The starting design is a 123-residue nanobody (VHH) that sits against putative Fe(2+) transport protein A from Methanococcales using all three CDR loops. Every structure and effect on binding described here comes from computation, not from measurement.

Target sequence: MYPLAFAKEGEEVIVKKIDAGCGAMQRLVSMGINIGSKLKVIRNQNGPVIISTKGSNIAIGRGLAMKIMVEDAEYGGENEKL

Starting design: EVQLVESGGGLVQPGGSLTLSCAASGFESDDYTWGWYRQAPGKKRELVAFIDSRGYIDYMDSVKGRFTISRDNAKNSVYLQMNSLRAEDTAVYYCAKMERTLVGGRLVARMYWGQGTLVTVSS

Structure prediction before any mutation:
């Protein structure tokens, strides 16, 4: 499990945990991002992290991307306990 | 086998400085992405600083200007210089490192964690 900010362009990840306050959590959910969401990283350079989910591209500020914990979509489904 | 070994923790007075070190071994590939996390008693583990594969660096707001992350790729090591320490910086500090390996013909990213080193800031 690692921050979304650490994912590379082209990787597909599953949201495992969101360490954000209620307001930020509600905004993410309204954009279609919650625990269990599958995201594809479209851009991750010096600016916001651009992800794709459910056919839409969403920009996530790097501060929030550090609080969204993910695992690789194919690996994280297996399960390794922490 | 993968290992991360932190060192440099200890007891220090407010306003003091410490340098944490973490050395990695057993990694099959090198992503060069490292993080320092900390966990104070009764609190969630939080990201303090990171340096990514391209060398981009960022810090949590409360440590900006006081902490500096750096890495030495030849030694497969990461460092955290902590200056102007405050009581609220007391925590167990963990290094973390990304690895990307082939699993079934695909690159799979994982994060590995050290055992932690205690930093206590107290008079």
């Amino acid at each position: 499990m690692y921050p979304l900010a650490f994912a590379k362009e082209g990787e597909e990840v599953i949201v495992k945990k969101i360490d954000a306050g209620c307001g930020a959590m509600q905004r993410l959910v309204s954009m279609g991002i919650n625990i269990g969401s599958k995201l594809k990283v479209i851009r991750n350079q010096n600016g916001p992290v651009i992800i794709s989910t459910k056919g839409s591209n969403i920009a996530i500020g790097r501060g929030l991307a550090m609080k969204i914990m993910v695992e690789d979509a194919e690996y994280g489904g297996e399960n390794e306990k922490l | 086998e993968v290992q991360l070994v932190e060192s440099g923790g200890g007891l220090v007075q407010p306003g003091g400085s410490l340098t944490l070190s973490c050395a990695a071994s057993g990694f099959e590939s090198d992503d060069y992405t490292w993080g320092w996390y900390r966990q104070a008693p009764g609190k969630k583990r939080e990201l303090v600083a990171f340096i990514d594969s391209r060398g981009y660096i960022d810090y949590m707001d409360s440590v900006k200007g006081r902490f500096t992350i750096s890495r030495d790729n030849a030694k497969n090591s990461v460092y955290l210089q902590m200056n102007s320490l405050r009581a609220e910086d007391t925590a167990v500090y963990y290094c973390a490192k990304m690895e990307r390996t082939l699993v079934g013909g695909r690159l799979v990213a994982r994060m590995y964690w050290g055992q932690g080193t205690l930093v206590t800031v107290s008079s």

Numbering is sequential along each chain, not by an antibody scheme. The binder's Thr33 (CDR1), Phe50 (CDR2), Met98 and Met111 (both CDR3) surround target Phe6. CDR2 also meets target Gln45 and Arg62, while CDR3 reaches target Tyr2, Glu11 and the stretch from Asp72 to Tyr75. This design is the first lead, and each round replaces binder residues in the current lead.

Round 1 puts asparagine in place of Phe50, which rests on target Phe6 and Met66, and alanine in place of CDR3's Arg106, which forms a salt bridge with target Glu74. With both introduced, predicted affinity falls. No reliable pose emerges, but a small polar side chain probably covers the hydrophobic patch less well than a ring.

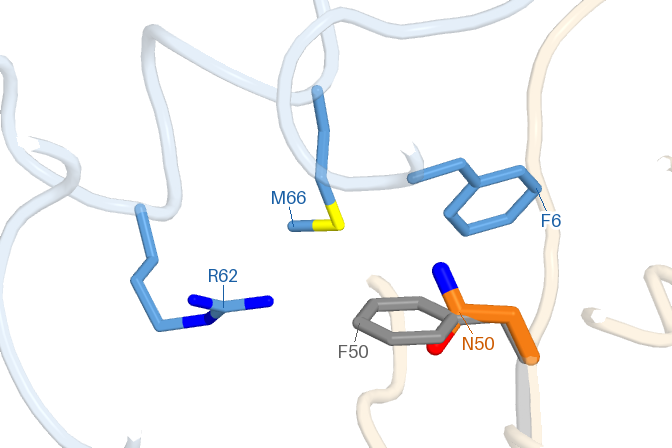
Asparagine (orange) in place of Phe50 (gray), overlaid on the earlier pose, with target Phe6, Arg62 and Met66 (blue). Here and below, any dashes link polar atoms that lie close in one sampled model; the description keeps to bonds found in a majority of the models.

Round 2 puts aspartate in place of Leu107, which grazes target Asp72, and leucine in place of Arg110, which lies against target Tyr75. These CDR3 replacements are expected to make the binder inferior to the current lead. Its placement is uncertain, though repulsion from target Asp72 or loss of the arginine-ring contact could contribute.

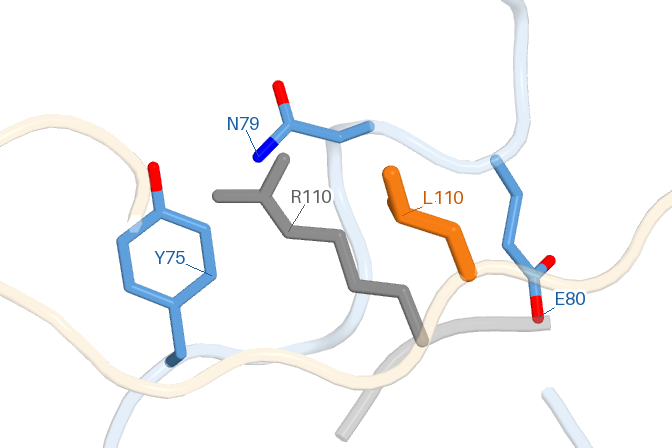
Leucine in place of Arg110, with target Tyr75, Asn79 and Glu80.

Round 3 tries tyrosine in place of both Trp34 and Phe50, and proline in place of Arg110. Trp34, in CDR1, has no lasting contact, Phe50 covers target Phe6 and Met66, and Arg110 meets target Tyr75. In silico, the set should lower affinity. The new contacts are unresolved; proline may distort CDR3, or losing tryptophan may unsettle the fold.

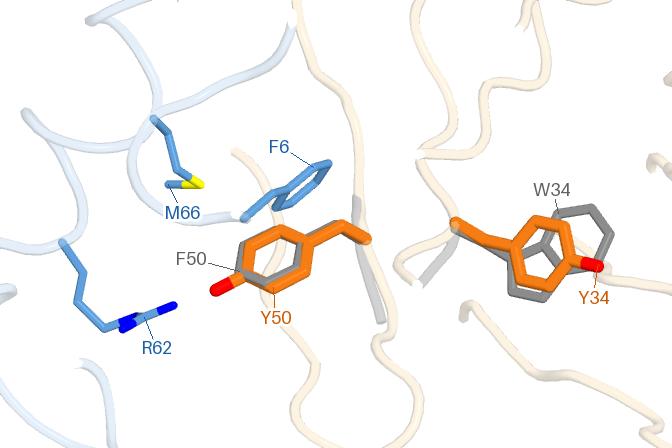
Tyrosines in place of Phe50 and Trp34, overlaid on the earlier pose, with target Phe6, Arg62 and Met66.

Round 4 puts leucine in place of Phe50, over target Phe6 and Met66, and aspartate in place of Tyr56, which leans on target Arg62. With these introduced, computed affinity drops. There is no dependable pose, but removing two rings plausibly costs CDR2 packing surface.

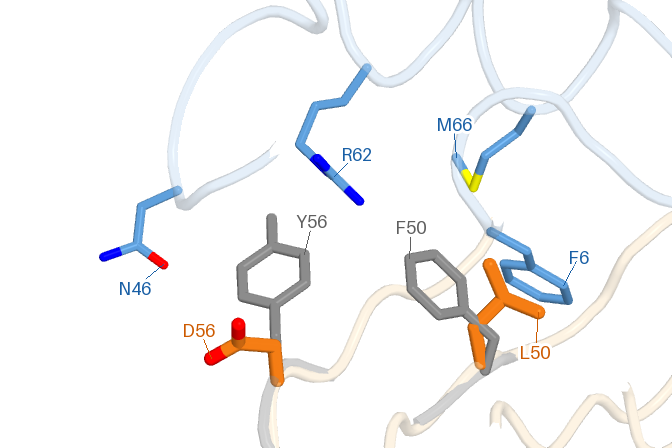
Leucine in place of Phe50 and aspartate in place of Tyr56, overlaid on the earlier pose, with target Phe6, Arg62 and Met66.

Round 5 puts histidine in place of Phe50, on that same patch, and tryptophan in place of Met111, which touches target Tyr2 and Phe6. The binder is predicted to be on par with the current lead, which stays. The pose shifts: His50 keeps target Phe6 and hydrogen-bonds to target Arg62, while Trp111 covers target Tyr2, Pro3 and Phe6 and bonds to the target's Met1 backbone. These gains may be offset by lost hydrogen bonds from binder Arg54 and Arg100.

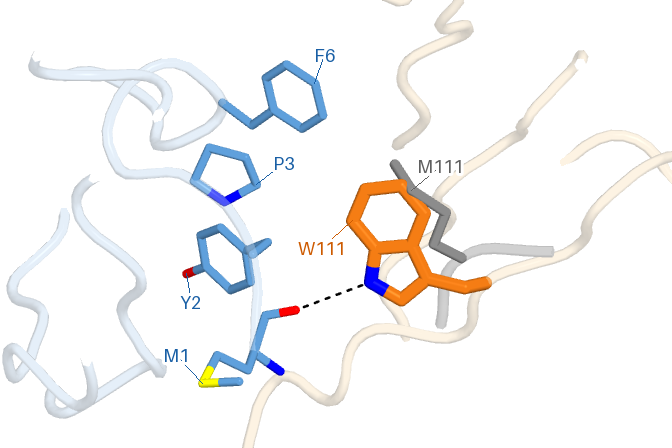
Tryptophan in place of Met111, the old binder overlaid on the new pose, with target Met1, Tyr2, Pro3 and Phe6.

Round 6 puts leucine in place of CDR2's Arg54 and arginine in place of CDR3's Val108. Arg54 hydrogen-bonds to the target backbone at Asn44 and Gln45 but lies near target Arg62; Val108 touches target Asp72 and Tyr75. In silico, the pair should raise affinity, and this variant becomes the lead. Leu54 rests on target Gln45 and Arg108 on target Tyr75, which also gains contacts with binder Val103 and Arg106. Relief of charge repulsion and better packing around the tyrosine are both plausible causes.

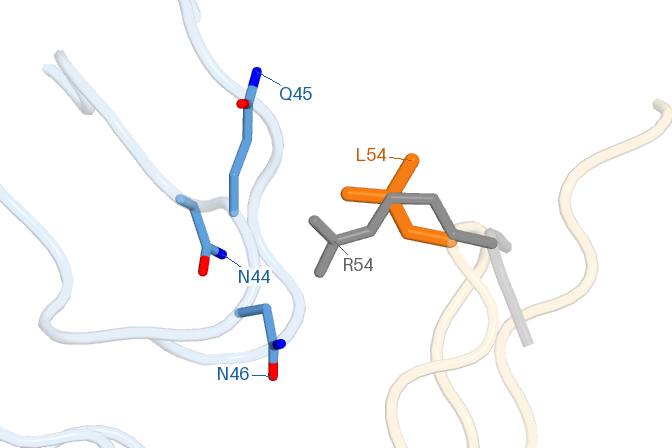
Leucine in place of Arg54, with target Asn44, Gln45 and Asn46.

Round 7 alters CDR3, with leucine in place of Arg100, alanine in place of Leu107 and aspartate in place of Arg108. Arg100 pairs with target Glu11, lies along target Lys8 and hydrogen-bonds to the target's Phe6 backbone; the other two border target Tyr75. With these introduced, predicted affinity falls steeply. No clear pose results, but leucine cannot make arginine's polar bonds, and aspartate may be repelled by the nearby acidic stretch.

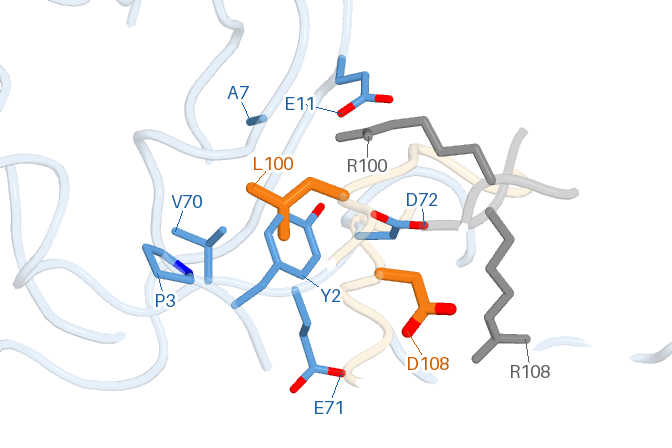
Leucine in place of Arg100 and aspartate in place of Arg108, overlaid on the earlier pose, with target Glu11, Glu71 and Asp72.

Round 8 puts proline in place of Thr33, beside target Phe6, isoleucine in place of Arg100, the partner of target Glu11, and alanine in place of CDR3's Gly104, which has no stable contact. The modelled binder is far inferior to the current lead. Its pose is uncertain; the missing arginine bonds and a constrained CDR1 are both suspects.

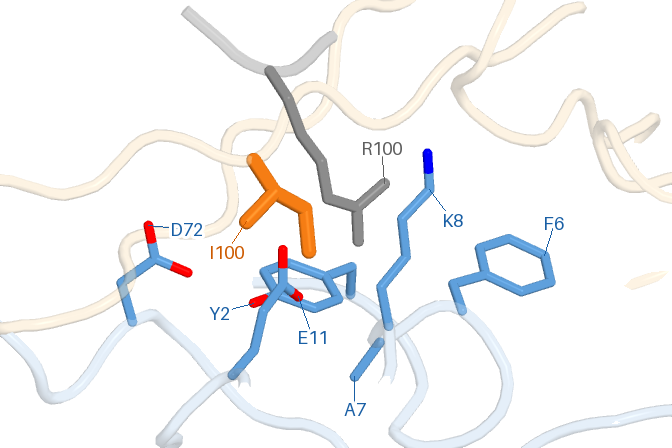
Isoleucine in place of Arg100, overlaid on the earlier pose, with target Phe6, Lys8 and Glu11.

Round 9 puts phenylalanine in place of Tyr56, now against target Asn46, and leucine in place of Met98, against target Tyr2 and Phe6. In silico, these should lower affinity. Both keep their partners and Phe56 adds target Gln45, but binder Val103 loses its backbone bond to target Tyr75 and binder Met111 leaves target Pro3. These changes do not clearly explain the result.

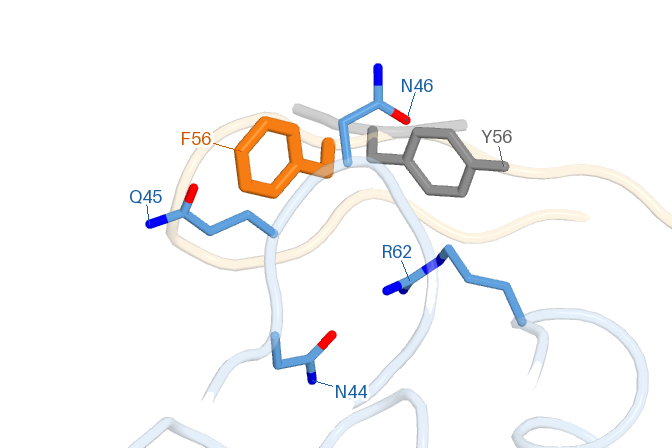
Phenylalanine in place of Tyr56, with target Gln45, Asn46 and Arg62.

Round 10 puts tyrosine in place of Asp52, salt-bridged to target Arg62, and valine in place of Asp58, which brushes target Met66. With these CDR2 replacements introduced, computed affinity drops sharply. The variant cannot be placed reliably; tyrosine may be too bulky, and removing both acids may leave target Arg62 uncompensated.

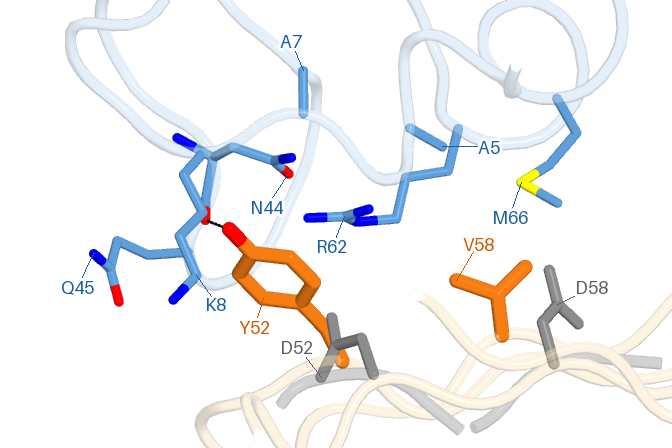
Tyrosine in place of Asp52 and valine in place of Asp58, with target Gln45, Arg62 and Met66.

Round 11 puts histidine in place of Leu54, glutamate in place of Arg100 and asparagine in place of Arg106, whose partners include target Gln45, Glu11 and Glu74, respectively. The binder is expected to be much weaker than the current lead. Its contacts are unresolved, but glutamate probably turns the attraction to target Glu11 into repulsion.

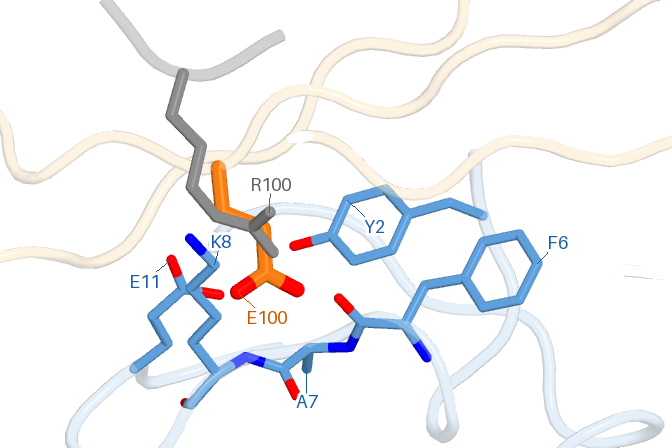
Glutamate in place of Arg100, overlaid on the earlier pose, with target Phe6, Lys8 and Glu11.

Round 12 puts glutamate in place of Asp52, tryptophan in place of Tyr56 and histidine in place of Arg108, which meet target Arg62, Asn46 and Tyr75, respectively. In silico, this should reduce affinity. Trp56 keeps its partner, but Glu52 only skims target Lys8, and His108 target Asp72 and Glu74. A looser fit in both loops may be responsible.

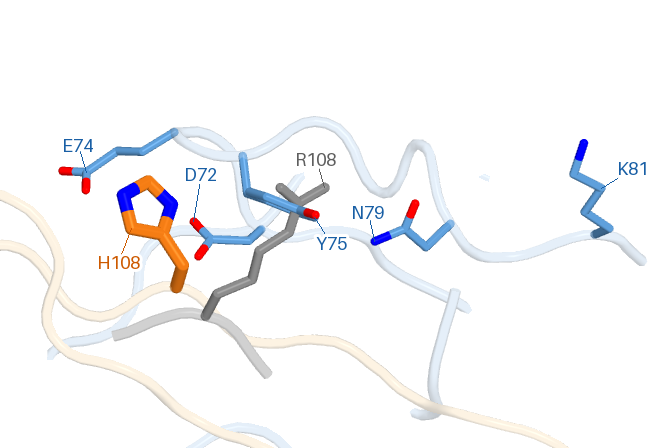
Histidine in place of Arg108, with target Asp72, Glu74 and Tyr75.

Round 13 puts threonine in place of CDR2's Ile57, which has no consistent contact, and aspartate in place of Met98, on target Tyr2 and Phe6. With both introduced, predicted affinity falls a long way. No trustworthy pose is found, though burying a charge against two aromatic rings is probably costly.

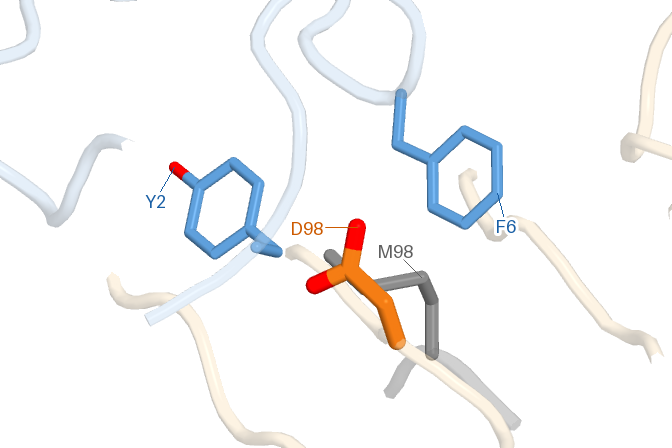
Aspartate in place of Met98, overlaid on the earlier pose, with target Tyr2 and Phe6.

Round 14 puts threonine in place of CDR1's Glu28, which lacks a regular partner, and phenylalanine in place of Tyr56, on target Asn46. The binder is predicted to be superior to the current lead and succeeds it. Phe56 adds target Gln45 and Thr28 remains unengaged, while the bonds from binder Val103 and Arg106 to target Tyr75 and Glu74 disappear. The contacts leave the gain unexplained, but since round 9 shares Phe56, the difference between those rounds lies with positions 28 and 98.

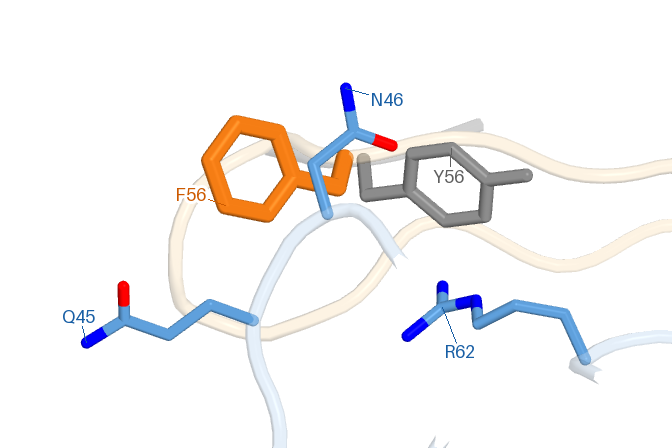
Phenylalanine in place of Tyr56, with target Gln45, Asn46 and Arg62.

Round 15 puts tyrosine in place of CDR1's Asp31, which grazes target Lys8, and isoleucine in place of Met111, which spans target Tyr2, Pro3 and Phe6. In silico, the pair should greatly lower affinity. The pose is undetermined; isoleucine, branched close to the backbone, may fit this surface poorly, or tyrosine may crowd the edge.

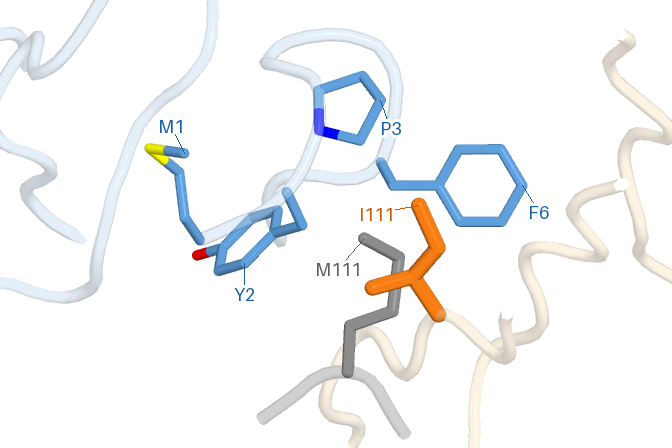
Isoleucine in place of Met111, with target Tyr2, Pro3 and Phe6.

Round 16 puts threonine in place of Asp52, paired with target Arg62, tyrosine in place of Phe56, on target Gln45 and Asn46, and leucine in place of Met98, on target Tyr2 and Phe6. With these introduced, modelled affinity holds about steady, and the lead is unchanged. Tyr56 and Leu98 keep those contacts, while Thr52 loses the salt bridge. Binder Asp31 now pairs with target Lys8 and binder Asp58 meets target Arg62, which may compensate.

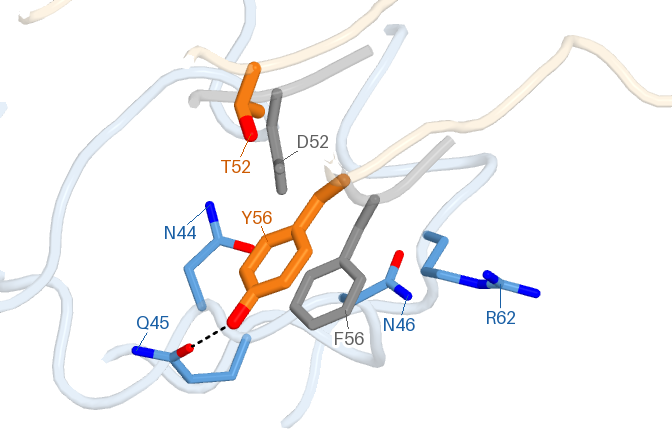
Tyrosine in place of Phe56 and threonine in place of Asp52, with target Gln45, Asn46 and Arg62.

Round 17 puts glutamine in place of both Asp31 and Arg100, and methionine in place of CDR2's Tyr59. Asp31 and Tyr59 lightly touch target Lys8 and Met66, respectively, while Arg100 holds target Glu11 and Phe6. The binder is expected to be far inferior to the current lead. No pose is convincing, but a shorter, neutral side chain at position 100 probably cannot stand in for arginine.

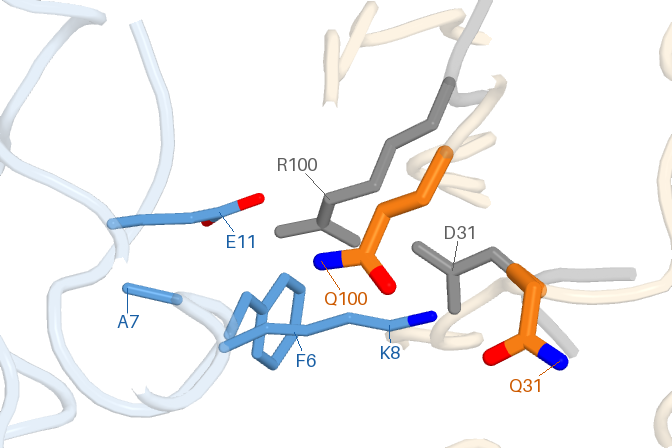
Glutamines in place of Arg100 and Asp31, overlaid on the earlier pose, with target Phe6, Lys8 and Glu11.

Round 18 puts tyrosine in place of Phe50, asparagine in place of Asp52 and proline in place of CDR3's Ala109. Phe50 now touches target Ala5, Phe6, Arg62 and Met66, Asp52 pairs with target Arg62, and Ala109 meets target Tyr2 while its backbone bonds to target Asp72. In silico, the set should raise affinity, and it is carried forward. Tyr50 keeps all its partners but the arginine, Asn52 hydrogen-bonds to the target's Gln45 backbone, and Pro109 rests on target Tyr2 and Asp72. Binder Ile57 and Asp58 engage target Arg62, and binder Arg106 regains its salt bridge. The rearranged bonds or a stiffer CDR3 may help, though no replacement is isolated.

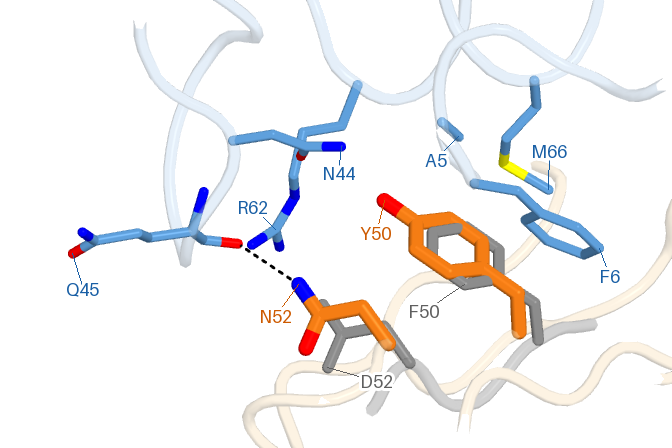
Tyrosine in place of Phe50 and asparagine in place of Asp52, with target Phe6, Gln45, Arg62 and Met66.

Round 19 puts arginine in place of Tyr50, over target Phe6, arginine in place of CDR2's Ser53, which brushes target Lys8, and lysine in place of Arg100, paired with target Glu11. With these introduced, predicted affinity falls sharply. The pose is unresolved; the added charges may repel target Lys8 and Arg62, and lysine may not reproduce arginine's hydrogen bonding.

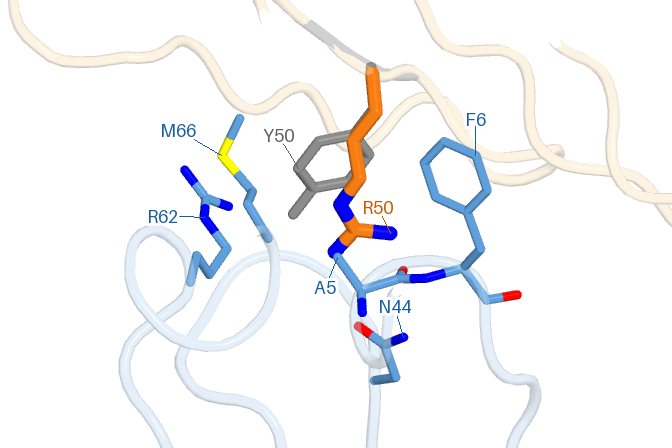
Arginine in place of Tyr50, overlaid on the earlier pose, with target Phe6, Arg62 and Met66.

The best design overall comes from round 18 and is predicted to bind far better than the start, with moderate confidence in its interface. It carries Leu54 and Arg108 from round 6, Thr28 and Phe56 from round 14, and Tyr50, Asn52 and Pro109 from round 18.

Final design: EVQLVESGGGLVQPGGSLTLSCAASGFTSDDYTWGWYRQAPGKKRELVAYINSLGFIDYMDSVKGRFTISRDNAKNSVYLQMNSLRAEDTAVYYCAKMERTLVGGRLRPRMYWGQGTLVTVSS

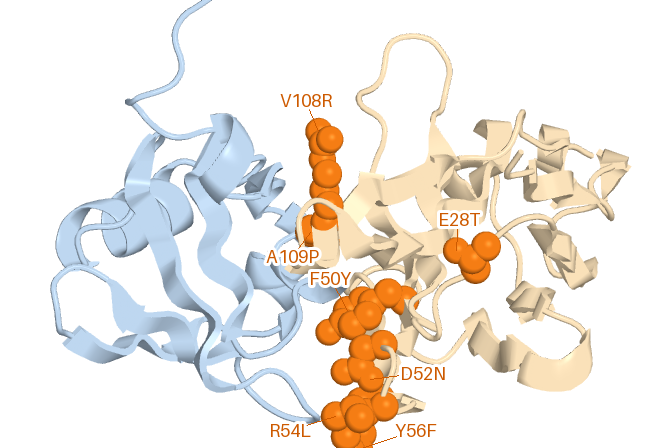
The final complex, with the target pale blue, the binder pale orange and side chains that differ from the start as orange spheres.

The predictions favor a binder that covers target Tyr2, Pro3, Phe6 and Met66 with uncharged side chains: an aromatic ring at position 50 and methionines at 98 and 111, supported by Thr33 and framework Leu47. Beside this patch they favor binder Arg100, linking target Glu11 and the target's Phe6 backbone. Every variant lacking it fares far worse, although each has other replacements too.

Around that center, the favored binder has a compact polar residue at 52, leucine at 54 and phenylalanine at 56 along target Gln45 and Asn46, with Asp58 facing target Arg62. Its Arg106, Arg108 and Pro109 line the target's acidic stretch from Asp72 to Tyr75. As far as combined replacements can show, the things to avoid are charge on the hydrophobic patch, loss of the ring at 50 or the arginine at 100, larger side chains at 52, isoleucine at 111, and acids at 107 or 108.